Fitting an antibody Fv to the clock protein KaiB

The starting design is an antibody Fv set against KaiB, a cyanobacterial circadian clock protein. Its heavy chain (HC) spans a helix and a strand of the target, while its light chain (LC) meets an adjoining loop and helix. All structures and binding changes here are a model's predictions, not observations.

Target: MSQHHFKLYVMGCSARSSQVIDNLRRFCEEFMPSEYQLTIIDVLEDPKAAELDKILATPTLIKHQPPPVKRLVGDLTDQEQVSRMLDIAKSRVKQ

Starting design: VH: EVQLLESGGGLVQPGGSLRLSCAASGFLFRHSAMSWVRQAPGKGLEWVSTISDDGDNTYDAESVKGRFTISRDNSKNTLYLQMNSLRAEDTAVYYCAKAQRYYVNSPLPEPFSPWGQGTLVTVSS VL: QSALTQPRSVSGSPGQSVTISCTGTRSDVRLGDDVSWYQQHPGKAPKVIIYDVNLRRSGVPDRFSGSKSGNTASLTISGLQAEDEADYYCSASAGDEGLFGGGTKVTVL

The two are predicted to dock like this:
Amino acid sequence: MSQHHFKLYVMGCSARSSQVIDNLRRFCEEFMPSEYQLTIIDVLEDPKAAELDKILATPTLIKHQPPPVKRLVGDLTDQEQVSRMLDIAKSRVKQ
Amino acid sequence: EVQLLESGGGLVQPGGSLRLSCAASGFLFRHSAMSWVRQAPGKGLEWVSTISDDGDNTYDAESVKGRFTISRDNSKNTLYLQMNSLRAEDTAVYYCAKAQRYYVNSPLPEPFSPWGQGTLVTVSS
Amino acid sequence: QSALTQPRSVSGSPGQSVTISCTGTRSDVRLGDDVSWYQQHPGKAPKVIIYDVNLRRSGVPDRFSGSKSGNTASLTISGLQAEDEADYYCSASAGDEGLFGGGTKVTVL
């Protein structure tokens, strides 16, 4: 299908972690409404997953699908940057 | 520290109703999928129901569909299970379980970590 | 017909290895990459020891390992110790349904 698969790594139960999760969800609803899957991983709860994905900083967003795999470090506040860095075109511009 | 505290279990007659609560703290509850899993005395684990982080998606085991309703109140960090039309085979310890990963939209958001201590529901005439 | 089949019990002496199988036996059950294993000691809540088939939860000894081949997942406990005596459950999803195996009692002789 045309779904985008994301992993987002955050650190701990914090306001920053909550805000970056909100930023990601807002981005996905704006750019690919109903066409995404999110897995959000707290590195403090799942250090092995972070190790396998070679996470060196948080927050880190990984687009696993569609290929190629793309990564972005940061708080995801600039949707234009997220779109460009992850090679994601808006699925619906306006009507 | 993540904590899950179930309450509301007790003795109830067949056909009766009961509402379980699970108070949650120490994690981003509004971003977490949550589940109920039960264990009849001396028996194995049985998945009961799952609710997505925002409450918009629910999954119910066939054995409880139409009788049990999972819900949540994210402003109170509380998960609920409304159990109606109770039967003897619903007798079990009911566990509240947190998806370890946030925003998992799945009937079984693996892995579950942690689990609560459970609350006993006994359905007997 | 059981959805996920585990042996009822396995046993071993201290230092030996035991393996617990978990097979999707109902015709609609195909094990994916979301298989987990839970350990439950008497009177306690279950705890996850392995998830995503072969990933150990933080704090779980490396003598616990998981694998999958075809429609069967396996949990192996090497260097068996007395505290490993417990019930073990596998779990997986099938469509809109969550599944647990029937459980395996591990006995340390």
């Amino acid at each position: 299908m045309s779904q985008h698969h994301f992993k987002l790594y955050v650190m701990g139960c914090s306001a920053r972690s909550s805000q970056v999760i909100d930023n990601l969800r807002r981005f996905c609803e704006e750019f690919m409404p109903s066409e995404y899957q999110l897995t959000i991983i707290d590195v403090l709860e799942d250090p092995k997953a972070a190790e396998l994905d070679k996470i060196l900083a948080t927050p880190t967003l990984i687009k696993h699908q569609p290929p190629p795999v793309k990564r972005l470090v940061g708080d995801l506040t600039d949707q234009e940057q997220v779109s460009r860095m992850l090679d994601i075109a808006k699925s619906r511009v306006k009507q | 520290e993540v904590q899950l505290l179930e309450s509301g279990g007790g003795l109830v007659q067949p056909g009766g109703s009961l509402r379980l609560s699970c108070a949650a703290s120490g994690f981003l509850f509004r971003h977490s999928a949550m589940s109920w899993v039960r264990q009849a005395p001396g028996k194995g684990l049985e998945w009961v129901s799952t609710i997505s982080d925002d409450g918009d998606n629910t999954y119910d085991a066939e054995s409880v569909k139409g009788r049990f309703t999972i819900s949540r109140d994210n402003s109170k960090n509380t998960l609920y299970l409304q159990m109606n039309s109770l039967r003897a085979e619903d007798t079990a310890v009911y566990y509240c379980a947190k998806a370890q990963r946030y925003y998992v939209n799945s009937p079984l958001p693996e892995p579950f970590s942690p689990w609560g201590q459970g609350t006993l529901v006994t359905v007997s005439s | 017909q059981s959805a996920l089949t585990q042996p009822r019990s396995v046993s071993g002496s201290p230092g030996q290895s035991v393996t617990i199988s978990c097979t999707g036996t109902r015709s609609d059950v195909r094990l994916g990459d979301d298989v987990s294993w839970y350990q439950q000691h008497p009177g306690k809540a279950p705890k996850v020891i392995i998830y995503d088939v072969n990933l150990r939860r933080s704090g779980v000894p490396d003598r616990f390992s998981g694998s999958k081949s075809g429609n069967t997942a396996s949990l192996t406990i090497s260097g068996l110790q007395a505290e490993d005596e417990a019930d073990y459950y596998c779990s997986a999803s099938a469509g809109d349904e969550g599944l647990f195996g029937g459980g395996t009692k591990v006995t340390v002789l």

Residues are numbered sequentially along each chain, and those without an HC or LC label belong to KaiB. HC L28, HC R30 and HC H31 lie along the helix carrying S18, I21 and D22, while HC D53 and HC D54 pair with R25. The third HC loop follows the strand at T39 to I41, and both chains reach the acidic E45 and D46. Each round edits the template, the best design so far, and is compared with it.

Round 1 makes HC G26A and HC F27R, and predicted affinity falls sharply. Both original residues, in the first HC loop, only graze C13, and the variant has no reliable placement. Losing a flexible glycine or replacing an aromatic ring with a charge may disturb the loop's shape.

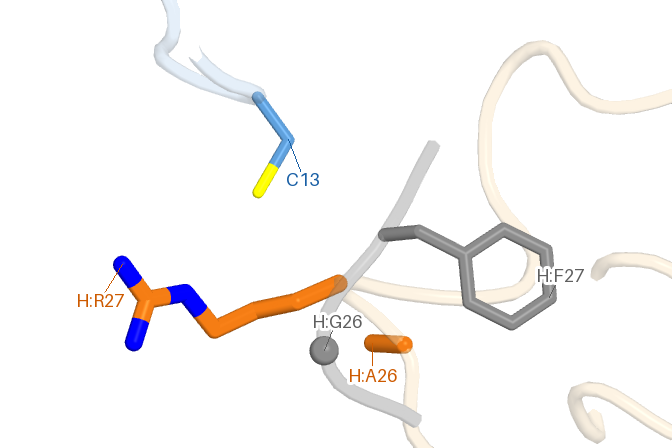
HC G26A and HC F27R near C13, with old side chains in gray, new ones in orange and target residues in blue. In every panel, a dashed line is a polar contact in that particular model; the text follows the consensus of the predictions, so the two can differ.

Round 2 combines HC Q100Y, HC R101F, HC Y103W and LC L55S, with a large fall in predicted affinity. HC Q100 had hydrogen-bonded to D46 and HC R101 had formed a salt bridge with it; HC Y103 had rested against R25 and I40, and LC L55 against L52. The variant cannot be placed with confidence, and no single edit can be blamed.

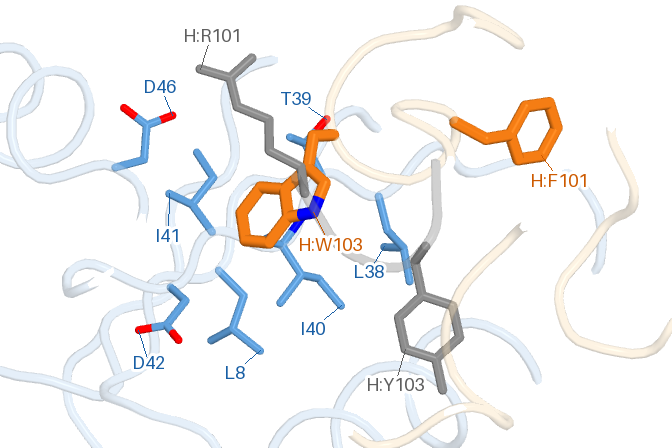
HC Y103W and HC R101F near T39, I40, I41 and D46, with the variant laid onto the template's pose.

With HC H31N in round 3, predicted affinity falls steeply. The histidine hydrogen-bonds to S18 and lies against S18 and I21. Asparagine leaves the pose uncertain, perhaps because its small amide cannot cover this helix face as a ring does.

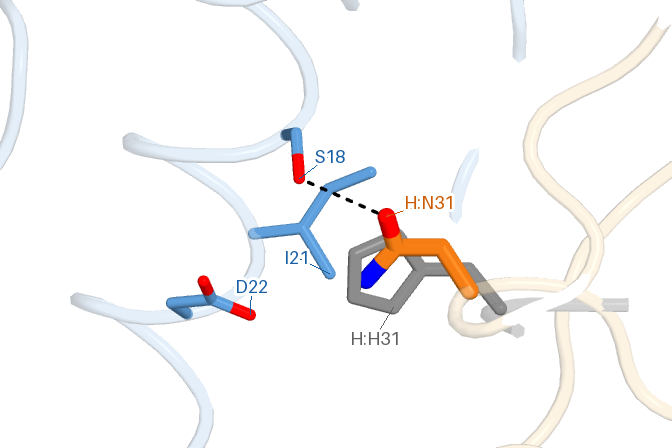
HC H31N beside S18, I21 and D22.

Round 4 tries HC V104I, and predicted affinity rises. Valine had no stable contact, whereas isoleucine settles against R25, L38 and I40 and forms a backbone hydrogen bond with L38. The extra carbon plausibly fills a nonpolar space and seats the loop along the strand. Although HC L28 loses touch with S17, this becomes the template.

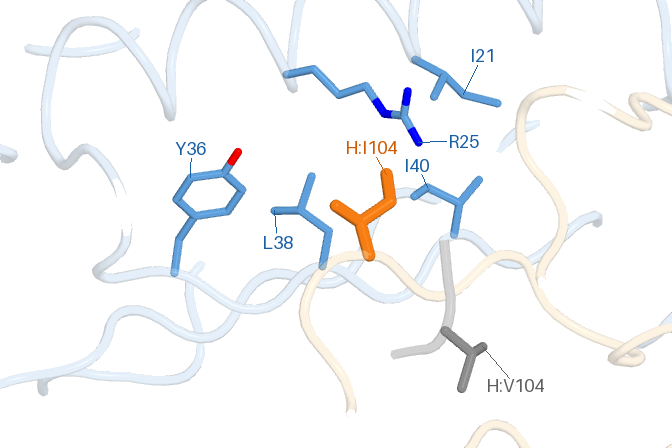
HC V104I among R25, L38 and I40, with the old binder laid onto the new pose.

In round 5, HC Y102H brings a fall in predicted affinity. The backbone hydrogen bond with I40 survives, but the side-chain contact with I40 disappears. The smaller, more polar ring seems a poorer cover for isoleucine.

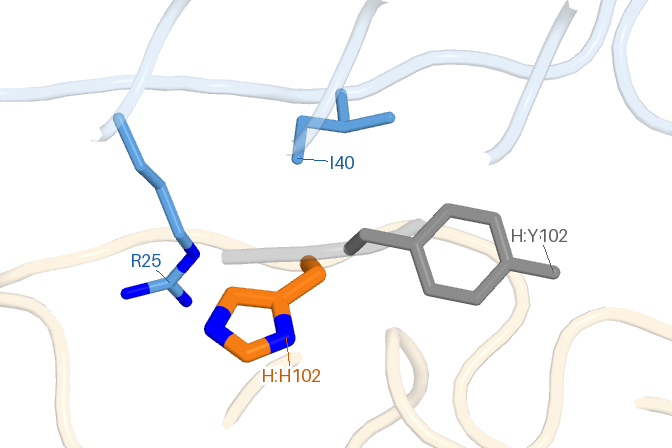
HC Y102H near R25 and I40.

Round 6 pairs HC L28M with HC H31F, and predicted affinity rises. The flexible methionine keeps leucine's contacts with C13 and S18 and extends to S17 and I21. Phenylalanine lies across S18, I21 and D22, while HC positions 30 and 31 both give up hydrogen bonding to S18. Broader nonpolar coverage appears to outweigh that loss, and both edits enter the template.

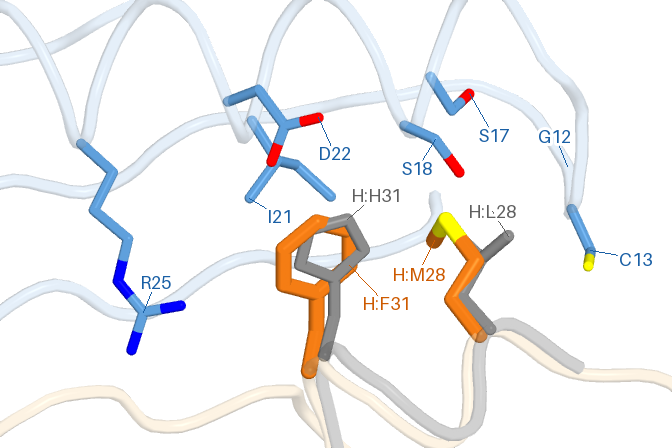
HC L28M and HC H31F along C13, S17, S18, I21 and D22.

Round 7 makes HC G26D, HC F31L, HC D53E and HC Q100R; predicted affinity falls a long way. The edits alter the glycine near C13, the ring over I21, the salt bridge to R25 and the hydrogen bond to D46. With no dependable pose, their effects cannot be separated.

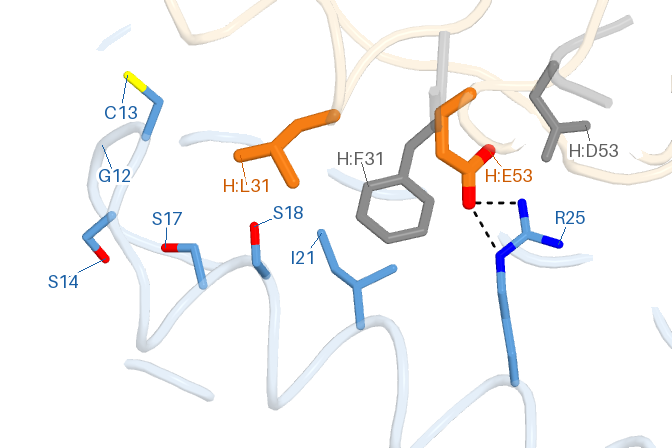
HC F31L and HC D53E near S18, I21 and R25.

HC D54F and LC L55P, in round 8, produce a large fall in predicted affinity. HC position 54 by now only brushes R25, with either side chain. Proline at LC 55 loses leucine's hydrophobic contact with L52 and may also bend its loop. E45 exchanges its salt bridge with LC R57 for one with HC K98. Disruption on the LC side is a plausible but unisolated cause.

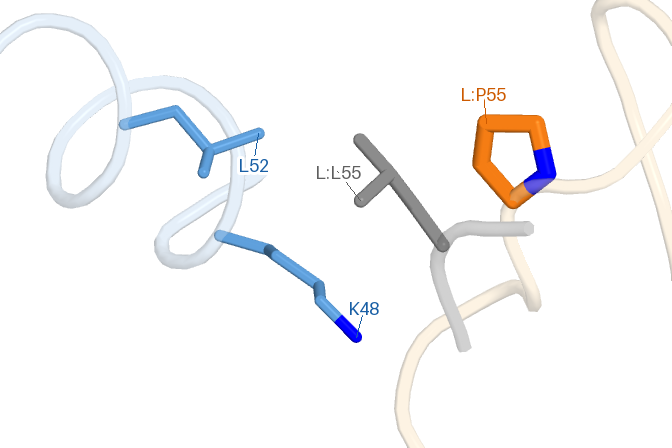
LC L55P beside K48 and L52.

Round 9 tests HC R30K, and predicted affinity falls. Arginine forms a salt bridge with D22, which lysine scarcely reaches, and a new contact between HC F31 and R25 does not compensate. Arginine's length and broad charged tip probably matter beyond the charge itself.

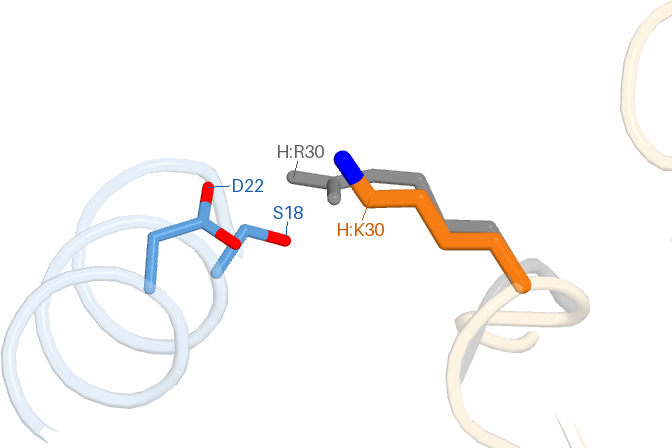
HC R30K near S18 and D22.

After HC Y102M in round 10, predicted affinity falls. Methionine keeps both the backbone hydrogen bond and the side-chain contact with I40, so the contacts do not explain the result. A broad, rigid ring may simply fit better.

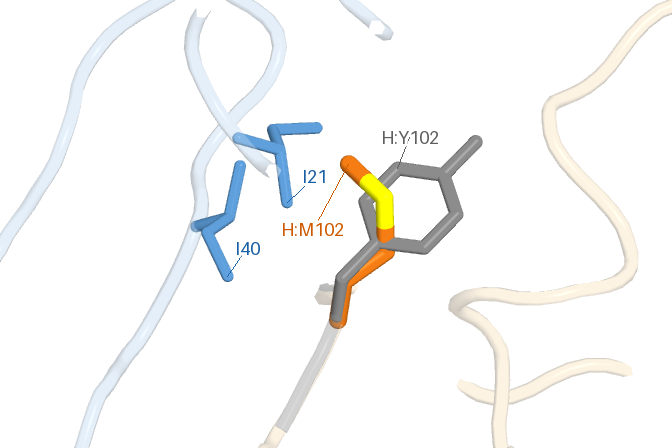
HC Y102M near I21 and I40.

Round 11 combines HC M28L, HC F31H, HC R101E and HC I104V, and predicted affinity falls heavily. No trustworthy pose emerges. Three edits undo the accepted changes on the helix and strand. The fourth removes an arginine that touches T39 and I41 and pairs with D46, leaving a negative charge that D46 would be expected to repel.

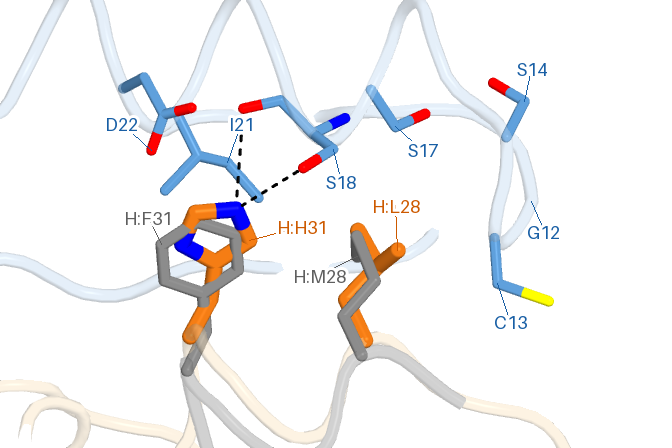
HC M28L and HC F31H near C13, S17, S18, I21 and D22.

For round 12, the edits are HC G26I, HC S106L, LC L55Y and LC R57N, and the fall in predicted affinity is large. HC G26 had skimmed C13, HC S106 had hydrogen-bonded to the L38 backbone, LC L55 had met L52, and LC R57 had held E45 by charge and hydrogen bonding. Leucine lacks serine's hydroxyl and asparagine lacks arginine's charge, but the unresolved pose leaves the cause open.

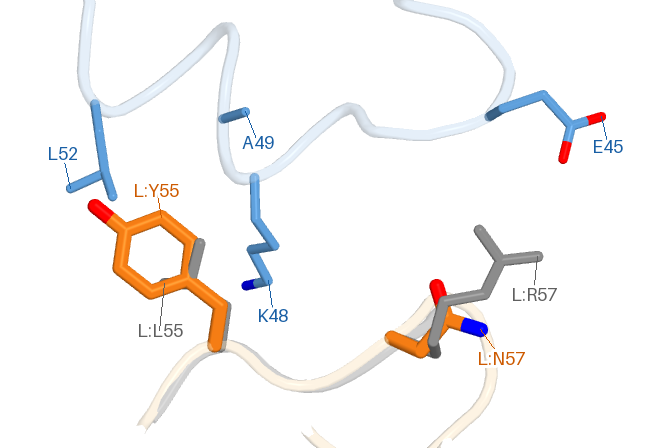
LC L55Y and LC R57N near E45, K48, A49 and L52, with the variant laid onto the template's pose.

Round 13 introduces HC Y102K, and predicted affinity falls sharply. Tyrosine's backbone bond and ring contact with I40 give way to an uncertain pose. A flexible, charged side chain likely suits this nonpolar spot even less than histidine or methionine.

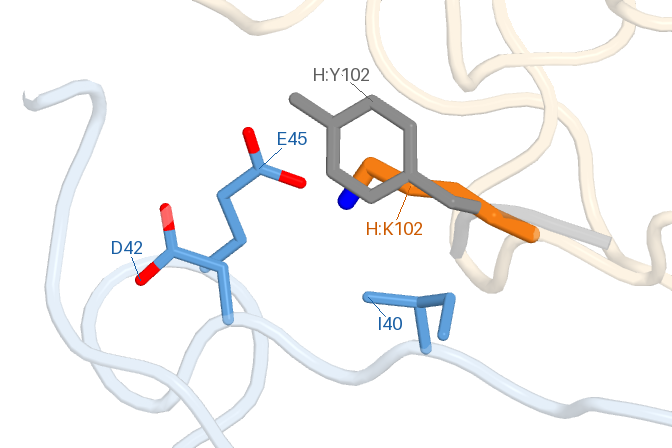
HC Y102K near I40, D42 and E45.

With HC Q100L in round 14, predicted affinity rises. Glutamine's hydrogen bond to D46 is replaced by leucine lying against E45 and D46. Acidic residues have nonpolar carbons too, and covering them may be worth more than an exposed hydrogen bond. The template takes up this edit.

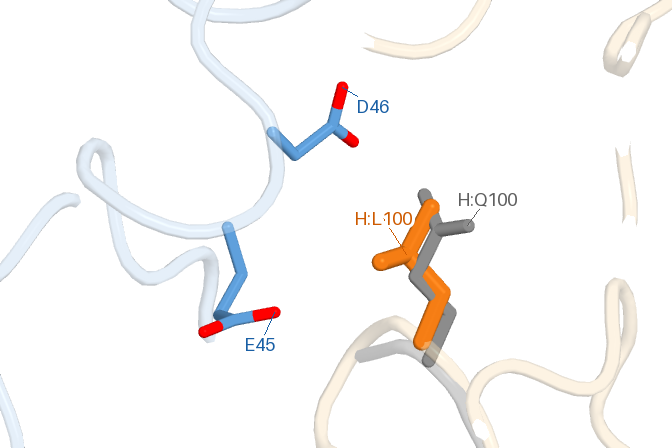
HC Q100L beside E45 and D46.

Round 15 makes HC P109G and HC E110L in the third HC loop, and predicted affinity rises. Neither position contacts KaiB steadily, before or after. Elsewhere, LC R56 no longer sits close to the like-charged K48, so the benefit may come indirectly through loop shape or positioning. Both edits are kept.

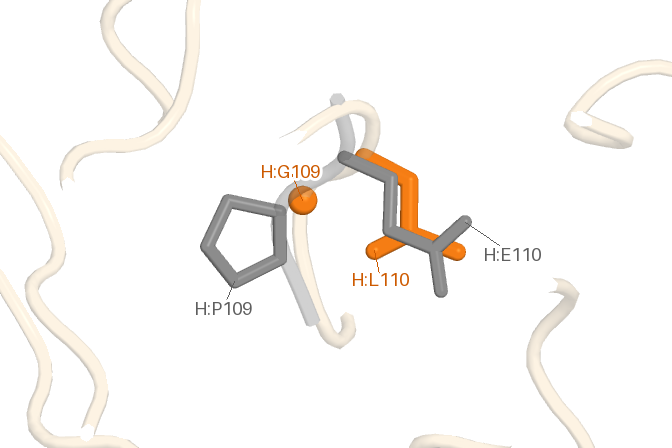
HC P109G and HC E110L, with no target residue close enough to draw.

In round 16, HC M28S and LC R57Y lead to a steep fall in predicted affinity. Methionine's spread over C13, S17, S18 and I21 shrinks to serine's faint contact with C13 and S18. Tyrosine only grazes E45, whose backbone the arginine had hydrogen-bonded. Uncovering the helix is a likely cost, though the edits are not tested apart.

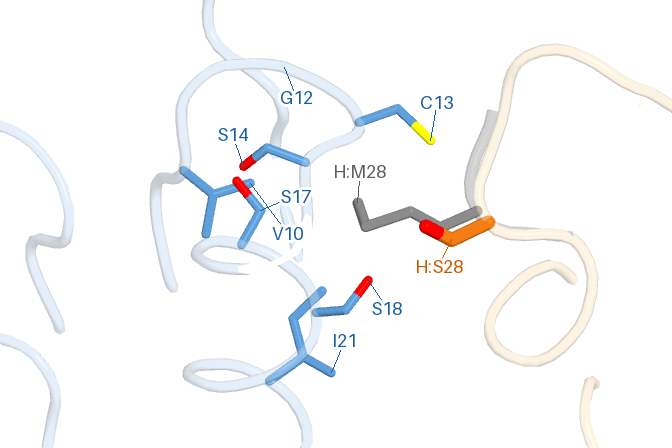
HC M28S near C13, S17, S18 and I21.

Round 17 pairs HC I104Y with LC Y51S, and predicted affinity falls substantially. HC Y104 keeps the contacts with R25 and L38 but misses I40. Serine at LC 51, a framework position, loses tyrosine's hydrogen bond and contact with D46, and HC L100 also leaves D46. New polar links to E45 and D46 do not make up the difference, which suggests that close fit matters more here.

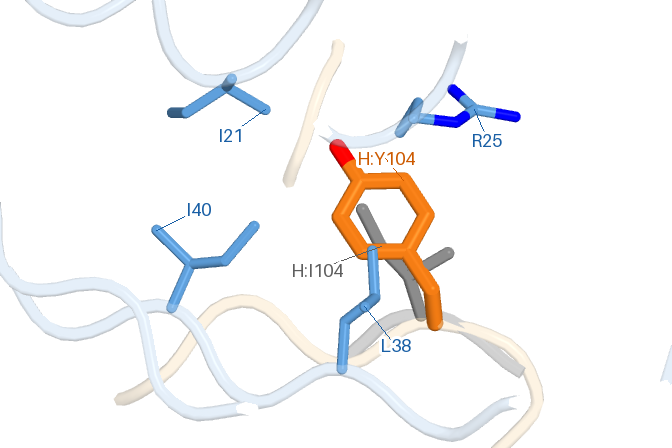
HC I104Y among I21, R25, L38 and I40.

Round 18 combines HC D56G, HC N57S, LC R57P and LC S93L, and predicted affinity rises. Of the four original residues, only LC R57 holds the target, and proline surrenders its hydrogen bond to the E45 backbone; none of the new residues makes steady contact. E45 instead gains a salt bridge with HC K98 and both a hydrogen bond and close contact with HC Y102, while HC M28 leaves S18 and HC N105 leaves Y36. The rearrangement may help, but similar bonds to E45 appeared in round 17, so they are not sufficient alone. All four edits are carried forward.

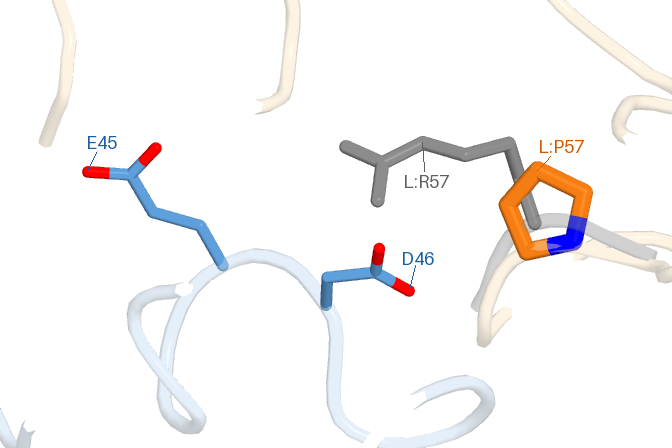
LC R57P near E45 and D46.

This is the best design overall, with a confidently modelled interface and a predicted affinity far above that of the start.

Final design: VH: EVQLLESGGGLVQPGGSLRLSCAASGFMFRFSAMSWVRQAPGKGLEWVSTISDDGGSTYDAESVKGRFTISRDNSKNTLYLQMNSLRAEDTAVYYCAKALRYYINSPLGLPFSPWGQGTLVTVSS VL: QSALTQPRSVSGSPGQSVTISCTGTRSDVRLGDDVSWYQQHPGKAPKVIIYDVNLRPSGVPDRFSGSKSGNTASLTISGLQAEDEADYYCSALAGDEGLFGGGTKVTVL

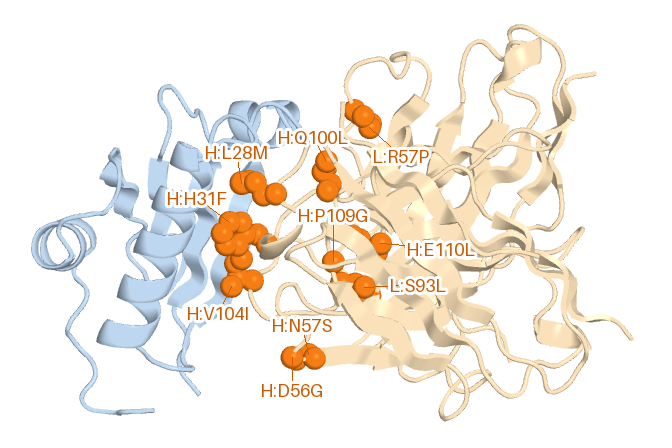
The whole final complex, with KaiB in pale blue, the binder in pale orange and side chains that differ from the start as orange spheres.

The predictions favor nonpolar coverage of KaiB's helix and strand, bordered by matched charges. On the helix, they favor methionine at HC 28 together with phenylalanine at HC 31 over I21, and arginine at HC 30 for D22. Along the strand, they favor tyrosine at HC 102 and isoleucine at HC 104, whose backbones bond to I40 and L38 while their side chains cover I40. At E45 and D46, leucine at HC 100 is preferred to glutamine, amid the retained HC K98, HC R101 and LC Y51. HC D53 facing R25 and LC L55 against L52 also persist, though neither is edited alone.

The predictions disfavor asparagine at HC 31, lysine at HC 30, and histidine, methionine or lysine at HC 102. With less certainty, since the edits came in groups, they also argue against replacing HC G26 or LC L55, shrinking HC 28 or LC 51, and putting an acid at HC 101 opposite D46.